# Designing a two-helix minibinder against replication termination protein

The target is replication termination protein from Fictibacillus, possibly a single domain of it.

Target sequence: MDGYQNRGFLLKQKAFLKLHILHKVEKKNGYGLQILDELRKEFKQFGYSPNHSDIYRILQELTKEGILRREKRLMDGNAEFQEIVVYHLTEKAPEAIVLYKKQMKVELDRCISLLNKTVHDIYG

Starting binder sequence: GIEQKERELAEAEARQLRLSARYDALEEAGRPEDEPERRELWRRMQTTFARIPDLLEEIDELAAQ

Predicted complex (target, then binder):
Amino acid sequence: MDGYQNRGFLLKQKAFLKLHILHKVEKKNGYGLQILDELRKEFKQFGYSPNHSDIYRILQELTKEGILRREKRLMDGNAEFQEIVVYHLTEKAPEAIVLYKKQMKVELDRCISLLNKTVHDIYG
Amino acid sequence: GIEQKERELAEAEARQLRLSARYDALEEAGRPEDEPERRELWRRMQTTFARIPDLLEEIDELAAQ
């Protein structure tokens, strides 16, 4: 479980990760292990290390809700096949993603406003 | 049973964290993405990435009984 000092009264880490995961899968057909790699790289400069367990559980939750579908695919290696997992959007996904992004925009705007107030109050 | 699957899940998650940490370290050291060690780590991470959702699903199924 991530430390509460990194999240305080702002956005919950899991909600933030879910937003990014949905956006990535929406922009790319078939998304797999790259989700972990890209999230780590994107947030490293901010000192944020995404919790892998949360990512797996978000993917499982979205699959159980019917928003994502998990596919096991065989990839041809030089000497052997390797089983990989890829996530795809279902036909339920577009509407669900639009609603989730809309709700999260409200929360993100609130967080930004709180941080801006703090900067203004203290640093002018 | 469910306890065995939960132990397997914890082991797989720990393994993925170790693999990812090594992969990131090689990238930070400037090692090429296509070099043999980085490719092998990616392959092993793919195996674990495929296994963890199966374990989560199995645990959910056992818990629903």
């Amino acid at each position: 479980m991530d430390g509460y000092q990194n999240r305080g009264f702002l956005l919950k880490q899991k909600a933030f990760l879910k937003l990014h995961i949905l956006h990535k899968v929406e922009k790319k057909n078939g998304y797999g292990l790259q989700i972990l790699d890209e999230l780590r790289k994107e947030f490293k400069q901010f000192g944020y290390s995404p919790n892998h367990s949360d990512i797996y559980r978000i993917l499982q939750e979205l699959t159980k809700e019917g928003i994502l579908r998990r596919e096991k695919r065989l990839m041809d290696g030089n000497a052997e096949f390797q089983e990989i997992v890829v996530y795809h959007l279902t036909e339920k996904a577009p509407e669900a993603i639009v609603l989730y992004k809309k709700q999260m925009k409200v929360e993100l705007d609130r967080c930004i406003s709180l941080l801006n107030k703090t900067v203004h109050d203290i640093y002018g | 049973g469910i306890e065995q699957k939960e132990r397997e899940l914890a082991e797989a998650e720990a393994r993925q964290l170790r693999l990812s940490a090594r992969y990131d370290a090689l990238e930070e050291a400037g090692r090429p993405e296509d070099e043999p060690e980085r490719r092998e780590l990616w392959r092993r991470m793919q195996t674990t990435f495929a296994r963890i959702p199966d374990l989560l699903e199995e645990i959910d199924e056992l818990a629903a009984q």

Complexes and binding outcomes alike are computed from models of the target and binder together; none of them is measured.

## Helix 2 beside Arg70, Lys64 and Gln82

The first candidate carries Asp54Ile/Asp60Ala, two changes on the binder's second helix. The predicted effect is strongly negative. In the starting design, binder Asp54 forms salt bridges with target Arg70 and Lys72, while binder Asp60 forms a salt bridge with target Lys64 and a hydrogen bond with target Gln60. The model does not place either replacement reliably, so their new contacts stay unknown. Losing two negative charges that face basic residues probably contributes, but the pair cannot show which loss matters more. The starting design remains the incumbent.

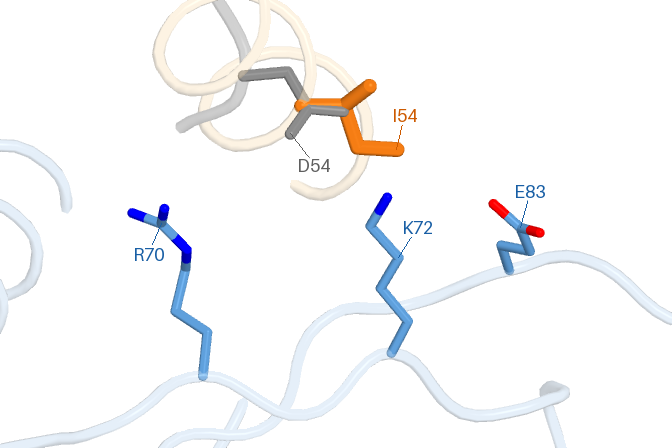
Asp54Ile on the binder, with the old side chain in gray, the new one in orange, and target residues Arg70, Lys72 and Glu83 in blue. In every panel, a dashed line is a polar contact in that particular model; some don't hold up in repeat predictions, and the text doesn't count them.

The next candidate has Arg43Gln, in the first half of helix 2. It is predicted to bind more weakly. In the incumbent, residue 43 makes a backbone hydrogen bond to target Gln82 and rests its side chain on the same residue. Gln43 keeps the backbone bond and adds a hydrogen bond to target Asn78, but loses the side-chain packing. Elsewhere, binder Phe49 gives up its contact with target Leu36, and binder Gln16 trades a hydrogen bond with target Tyr56 for contact with target His52. These mixed shifts do not clearly explain the loss. The incumbent stands.

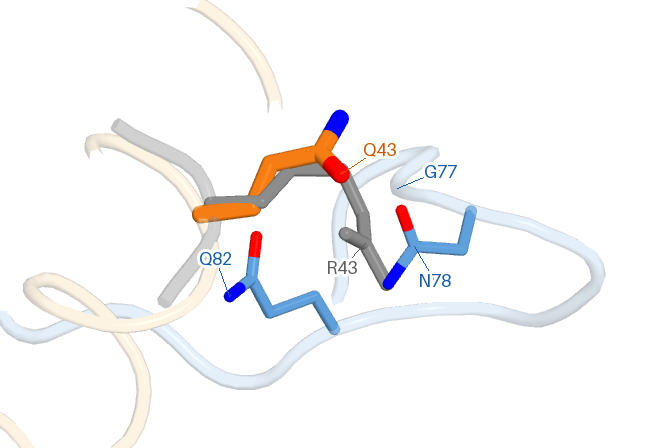
Arg43Gln on the binder, shown with target residues Gly77, Asn78 and Gln82.

## Position 23 on helix 1 and position 57 on helix 2

This candidate combines Tyr23Arg/Glu57Gln, one change on each helix. The result is a large predicted gain. Tyr23 only grazes target Asp37, whereas Arg23 forms a salt bridge with it, despite also sitting near the like-charged target Lys41. At position 57, a salt bridge with target Arg70 gives way to a hydrogen bond with target Gln60. A positive side chain suits the acidic Asp37, which may account for part of the gain, but the two changes arrive together and neither can be credited alone. Both are carried forward in the new incumbent.

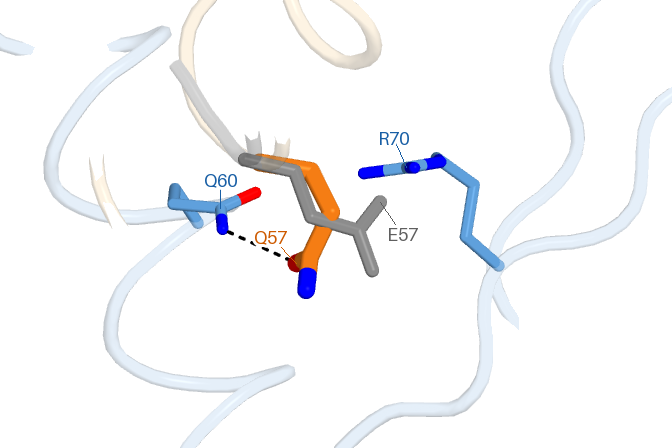
Glu57Gln on the binder, shown with target residues Gln60 and Arg70.

## The apolar face of helix 2

Here the change is Phe49Trp, one aromatic residue for another. It is expected to hurt badly. Phe49 sits among target Gly32, Leu33, Leu36, Tyr56, Val85 and Tyr87. Trp49 keeps the first four neighbors but leaves Val85 and Tyr87, reaching target Ile55 and Leu59 instead. On helix 1, binder Leu17 also loses its contact with target His52, and binder Glu27 its salt bridge with target Lys41. The bulkier tryptophan may simply not fit the space that phenylalanine fills. The incumbent stays.

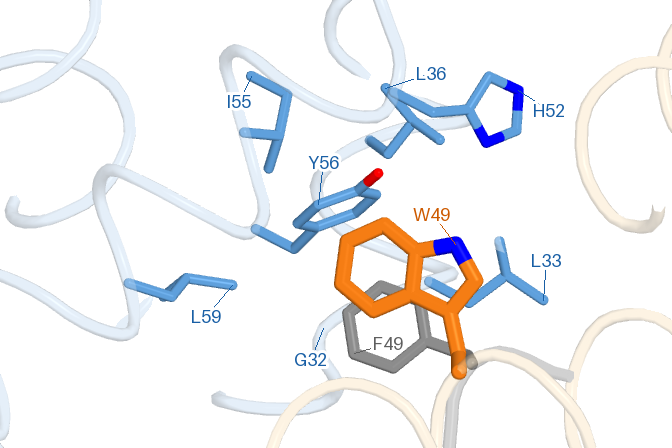
Phe49Trp on the binder, shown with target residues Gly32, Leu33, Leu36, His52, Ile55, Tyr56 and Leu59.

Next door, the candidate has Ala50Leu. Predicted affinity is far lower. Ala50 touches target Lys72, Glu83 and Val85 only lightly, and Leu50 presses against all three. Binder Trp42 also gains contact with target Gln82 and Ile84. Against that, binder Glu13 loses its salt bridge with target Arg57 and its packing against target Tyr56. More local contact does not mean better predicted binding here; the larger side chain may crowd a spot that suits a small one. The incumbent is unchanged.

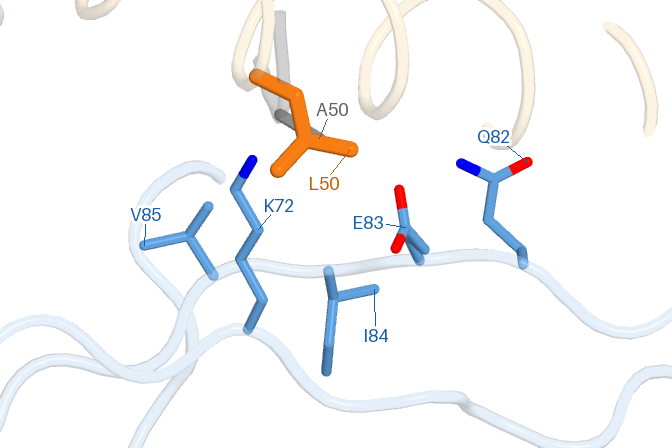
Ala50Leu on the binder, shown with target residues Lys72, Gln82, Glu83, Ile84 and Val85.

With Ile52Met, the following candidate exchanges one apolar side chain for another. A predicted loss follows. Both residues lie against target Tyr56, so the direct contact looks much the same. The differences are nearby: binder Asp54 loses its salt bridge with target Arg70, binder Gln57 switches its hydrogen bond from target Gln60 to Arg70, and binder Glu13 no longer packs against Tyr56. The weakened charge pairing at Asp54 may be part of the cost. The incumbent holds.

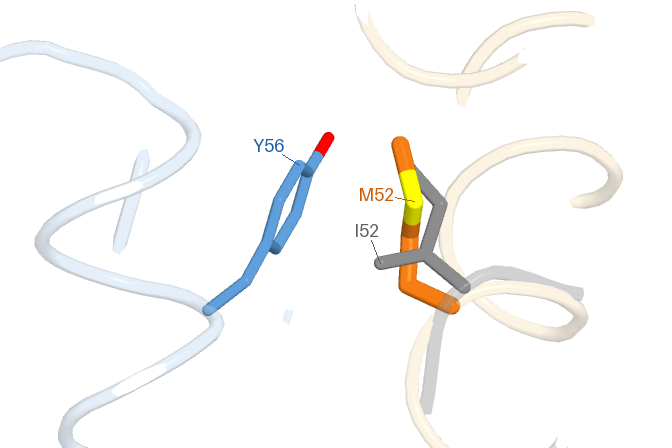
Ile52Met on the binder, shown with target residue Tyr56.

## Positions 27 and 53

Glu27Lys reverses a charge on helix 1. The predicted effect is close to nil. Glu27 forms a salt bridge with target Lys41; Lys27 instead places a like charge beside it. Binder Glu28 also loses its salt bridge with target Lys44. Charge alone would suggest a penalty, so the contacts do not explain this neutral outcome. The change is not kept.

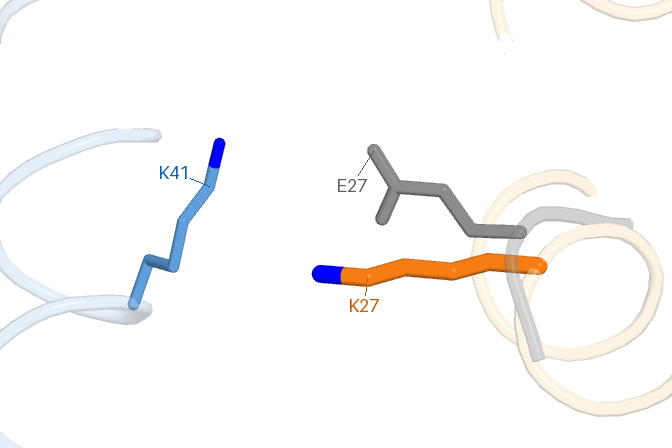
Glu27Lys on the binder, shown with target residue Lys41.

On helix 2, another candidate carries Pro53Met. It is predicted to bind more tightly, by a plain margin. Pro53 rests against target Arg70 alone. Met53 keeps that contact, extends to target Tyr56, Leu59 and Gln60, and makes a backbone hydrogen bond to Arg70. Binder Arg43 also gains packing against target Gln82, while binder Gln16 loses its hydrogen bond with Tyr56. The longer apolar side chain probably helps by covering more of the target surface. Pro53Met joins Tyr23Arg and Glu57Gln in the new incumbent.

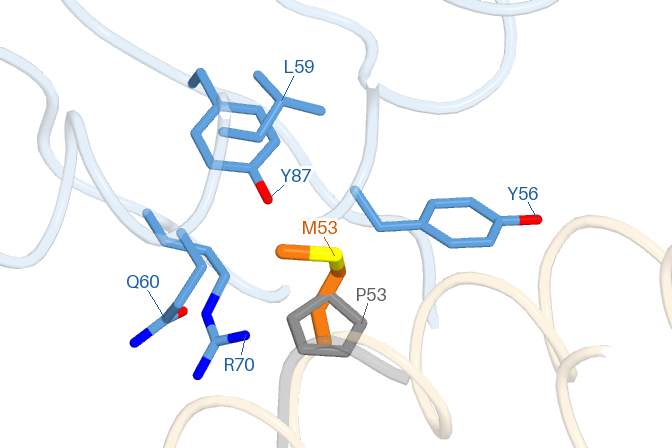
Pro53Met on the binder, shown with target residues Tyr56, Leu59, Gln60, Arg70 and Tyr87.

## Helix 1 near Ser53, and helix 2 near Gln82

The changes now are Glu13Lys/Arg43Ile, one per helix. Predicted affinity is lower. Glu13 packs against target Tyr56 and forms a salt bridge with target Arg57; Lys13 keeps the packing and gains a hydrogen bond with target Ser53, but the salt bridge is gone. Arg43 has a salt bridge with target Glu80, a backbone hydrogen bond to target Gln82 and packing on Gln82. Ile43 retains only the packing, with added contact to target Met75. Placing a positive charge near Arg57 may be part of the problem, though the pair leaves the two effects tangled. The incumbent remains.

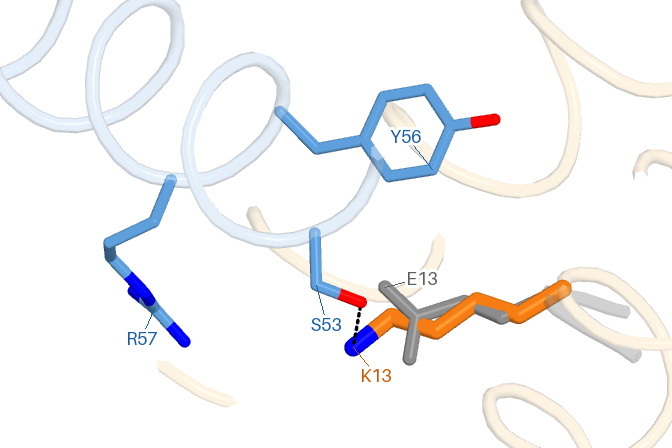
Glu13Lys on the binder, shown with target residues Ser53, Tyr56 and Arg57.

Ser20Ile puts a larger, apolar side chain on helix 1. No real change in affinity is predicted. Ser20 makes slight contact with target His52, and Ile20 settles against it more fully. Binder Asp24 gains a salt bridge with target Arg40, but binder Arg23 now sits near that same positive residue. The extra contact brings no clear predicted benefit, and the incumbent is kept.

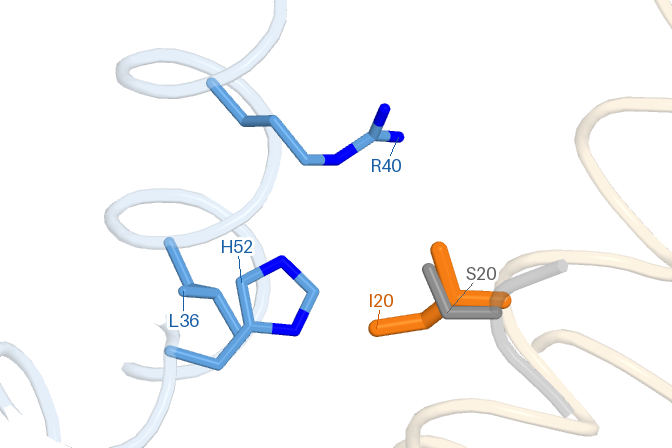
Ser20Ile on the binder, shown with target residues Leu36, Arg40 and His52.

In Arg39Ser/Arg43His, two arginines on helix 2 are replaced. The predicted effect is neutral. Arg39 has only a glancing contact with target Asn78, and Ser39 has no lasting one. His43 still packs against target Gln82 but lacks Arg43's salt bridge with target Glu80 and its backbone bond to Gln82. Those contacts seem to carry little weight, unless the two changes offset each other. Neither is carried forward.

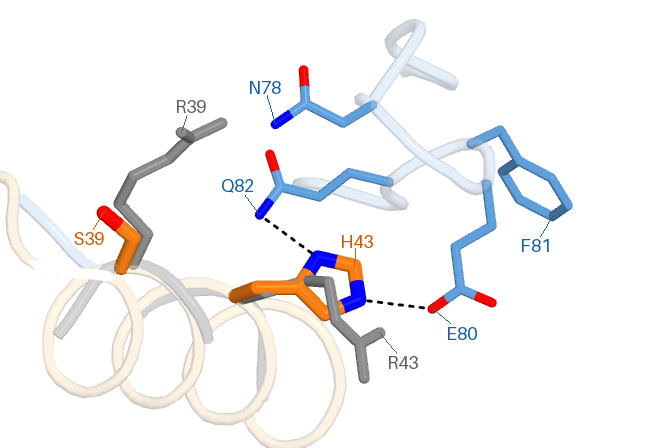
Arg43His and Arg39Ser on the binder, shown with target residues Asn78, Glu80, Phe81 and Gln82.

Position 43 then takes Arg43Asp, a charge reversal made alone. Again, predicted affinity hardly moves. Asp43 loses the salt bridge with target Glu80, gains a hydrogen bond with target Asn78, and keeps both the backbone bond and the packing at target Gln82. The salt bridge with Glu80 seems to add little in this design. Arg43 stays in the incumbent.

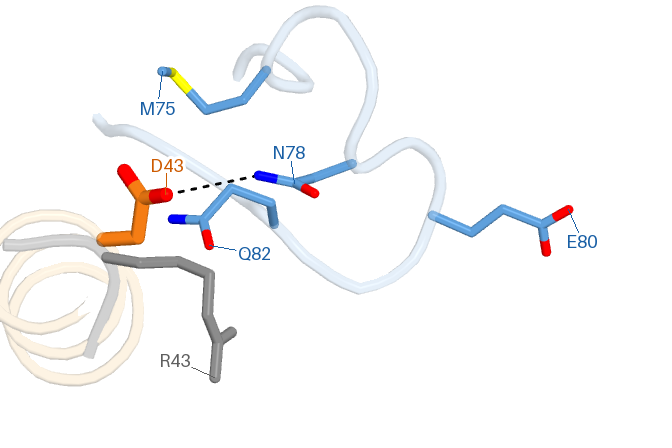
Arg43Asp on the binder, shown with target residues Met75, Asn78, Glu80 and Gln82.

Leu9Asp/Arg39Thr changes one residue on each helix. The pair is predicted to be neutral. Leu9 barely reaches target Arg57, while Asp9 forms a salt bridge with it. Thr39 loses the faint contact that Arg39 has with target Asn78. Elsewhere, binder Leu56 no longer packs against Arg57, which may offset the new charge pairing. The incumbent is retained.

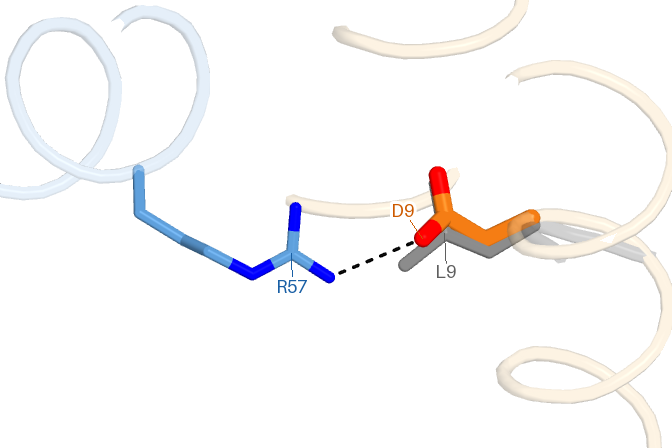
Leu9Asp on the binder, shown with target residue Arg57.

## The lysine edge, Gln82 and His52

Glu28Gln removes a negative charge from helix 1. It is expected neither to help nor to hurt appreciably. Glu28 forms a salt bridge with target Lys44, and Gln28 has no lasting contact with the target. That salt bridge therefore appears to add little to predicted binding. Glu28 stays.

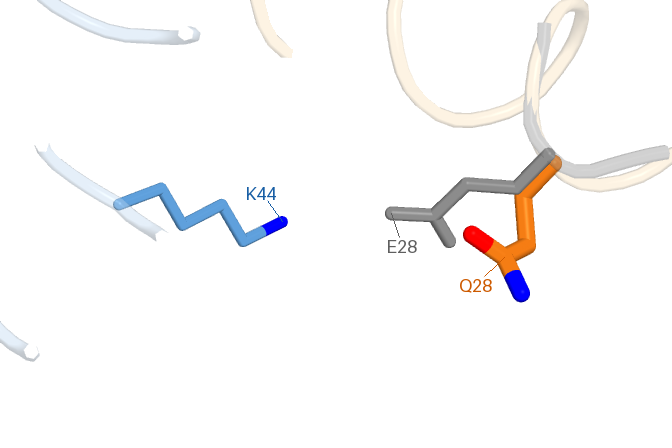
Glu28Gln on the binder, shown with target residue Lys44.

On helix 2, the change is Thr47Glu. Predicted binding stays level. Thr47 forms a hydrogen bond with target Gln82; Glu47 makes no steady contact with the target. This single hydrogen bond seems dispensable in the model. The incumbent does not change.

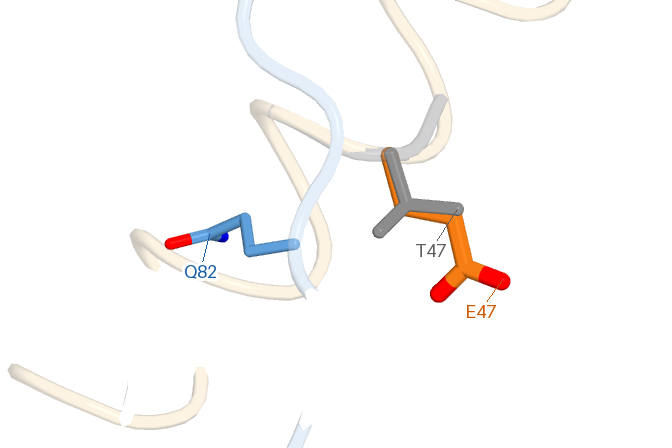
Thr47Glu on the binder, shown with target residue Gln82.

Glu28Asp/Asp60Ser trims one acidic side chain and replaces another. There is no meaningful predicted gain or loss. The shorter Asp28 loses the salt bridge with target Lys44. Asp60 has a hydrogen bond with target Gln60 and packs against target Lys64, whereas Ser60 touches both only weakly. Binder Met53 loses its backbone bond to target Arg70, while binder Arg43 gains a hydrogen bond with target Gln82. The contacts lost at 28 and 60 seem to matter little, at least in combination. Neither change is adopted.

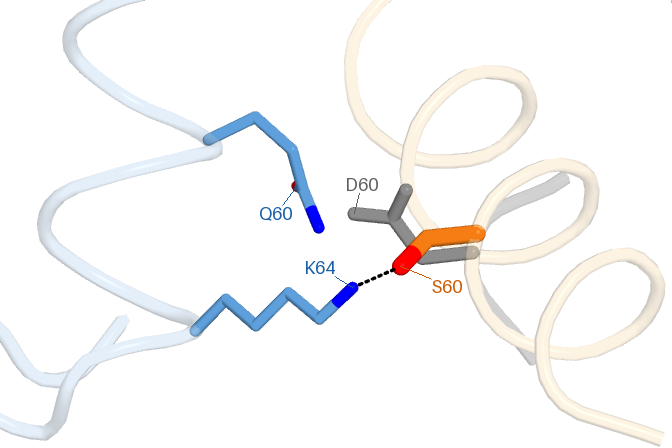
Asp60Ser on the binder, shown with target residues Gln60 and Lys64.

Gln16Phe places an aromatic residue on helix 1. The predicted effect is negligible. Gln16 lightly touches target Leu33, His52 and Tyr56; Phe16 packs firmly against Leu33 and His52. At the same time, binder Phe49 loses contact with target Tyr87, and binder Met53 loses its contact with target Leu59 and its backbone bond to target Arg70. Those losses on helix 2 may cancel the added apolar contact. Gln16 remains.

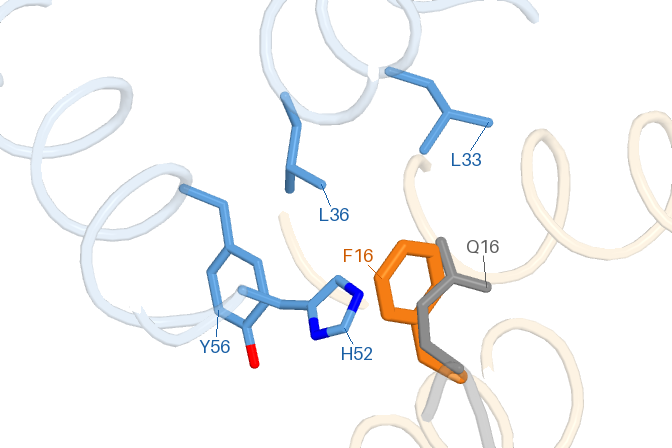
Gln16Phe on the binder, shown with target residues Leu33, Leu36, His52 and Tyr56.

## The assembled interface

The overall best design is the incumbent carrying Tyr23Arg, Glu57Gln and Pro53Met. Its predicted affinity is far higher than that of the starting design.

Final binder sequence: GIEQKERELAEAEARQLRLSARRDALEEAGRPEDEPERRELWRRMQTTFARIMDLLQEIDELAAQ

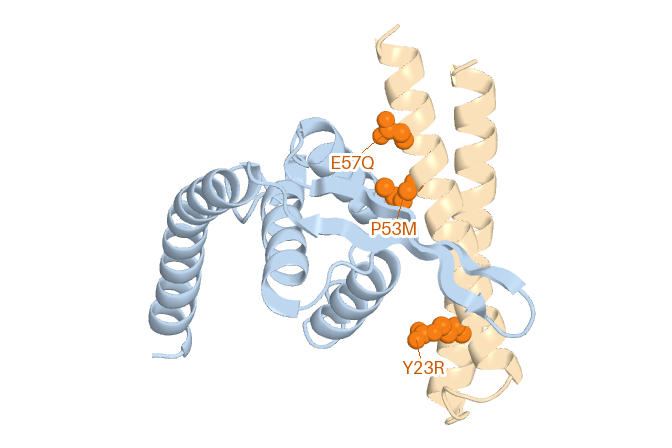
The whole final complex, with the target in pale blue, the binder in pale orange, and the side chains that differ from the start as orange spheres.

## What this target wants from a binder

The predictions favor a closely fitted apolar strip on helix 2. Position 49 wants phenylalanine among target Leu33, Tyr56, Val85 and Tyr87, not the bulkier tryptophan. Position 50 wants a small residue such as alanine, since leucine is predicted to hurt despite its added contacts. Position 52 favors isoleucine over methionine against target Tyr56, while position 53 favors methionine over proline, reaching Tyr56, Leu59, Gln60 and Arg70.

Around that strip, charge should complement the target. Arginine at 23 pairs with target Asp37, and glutamine at 57 bonds with target Gln60; they are favored together, with their shares unknown. An acid at 54 faces target Arg70 and Lys72, and losing it together with Asp60 is predicted to be very costly. Asp60 itself may matter less, since serine there is neutral alongside Glu28Asp. An acid at 13 suits target Arg57, though the evidence against lysine comes from a paired change.

Other positions look forgiving. Single changes at 16, 20, 27, 28 and 47 leave predicted affinity about level, as do the paired changes involving 9 and 39. Position 43 is less settled: aspartate alone, and histidine in a pair, are neutral, but glutamine is predicted to hurt in the starting design, and isoleucine is part of a losing pair.

The main things to avoid are extra bulk at 49 or 50, removal of the acids at 54 and 60 together, and the assumption that more contacts mean higher predicted affinity. Binder Trp42, Met45, Gln46 and Leu56 also touch the target, but no change tests them, so their importance remains open.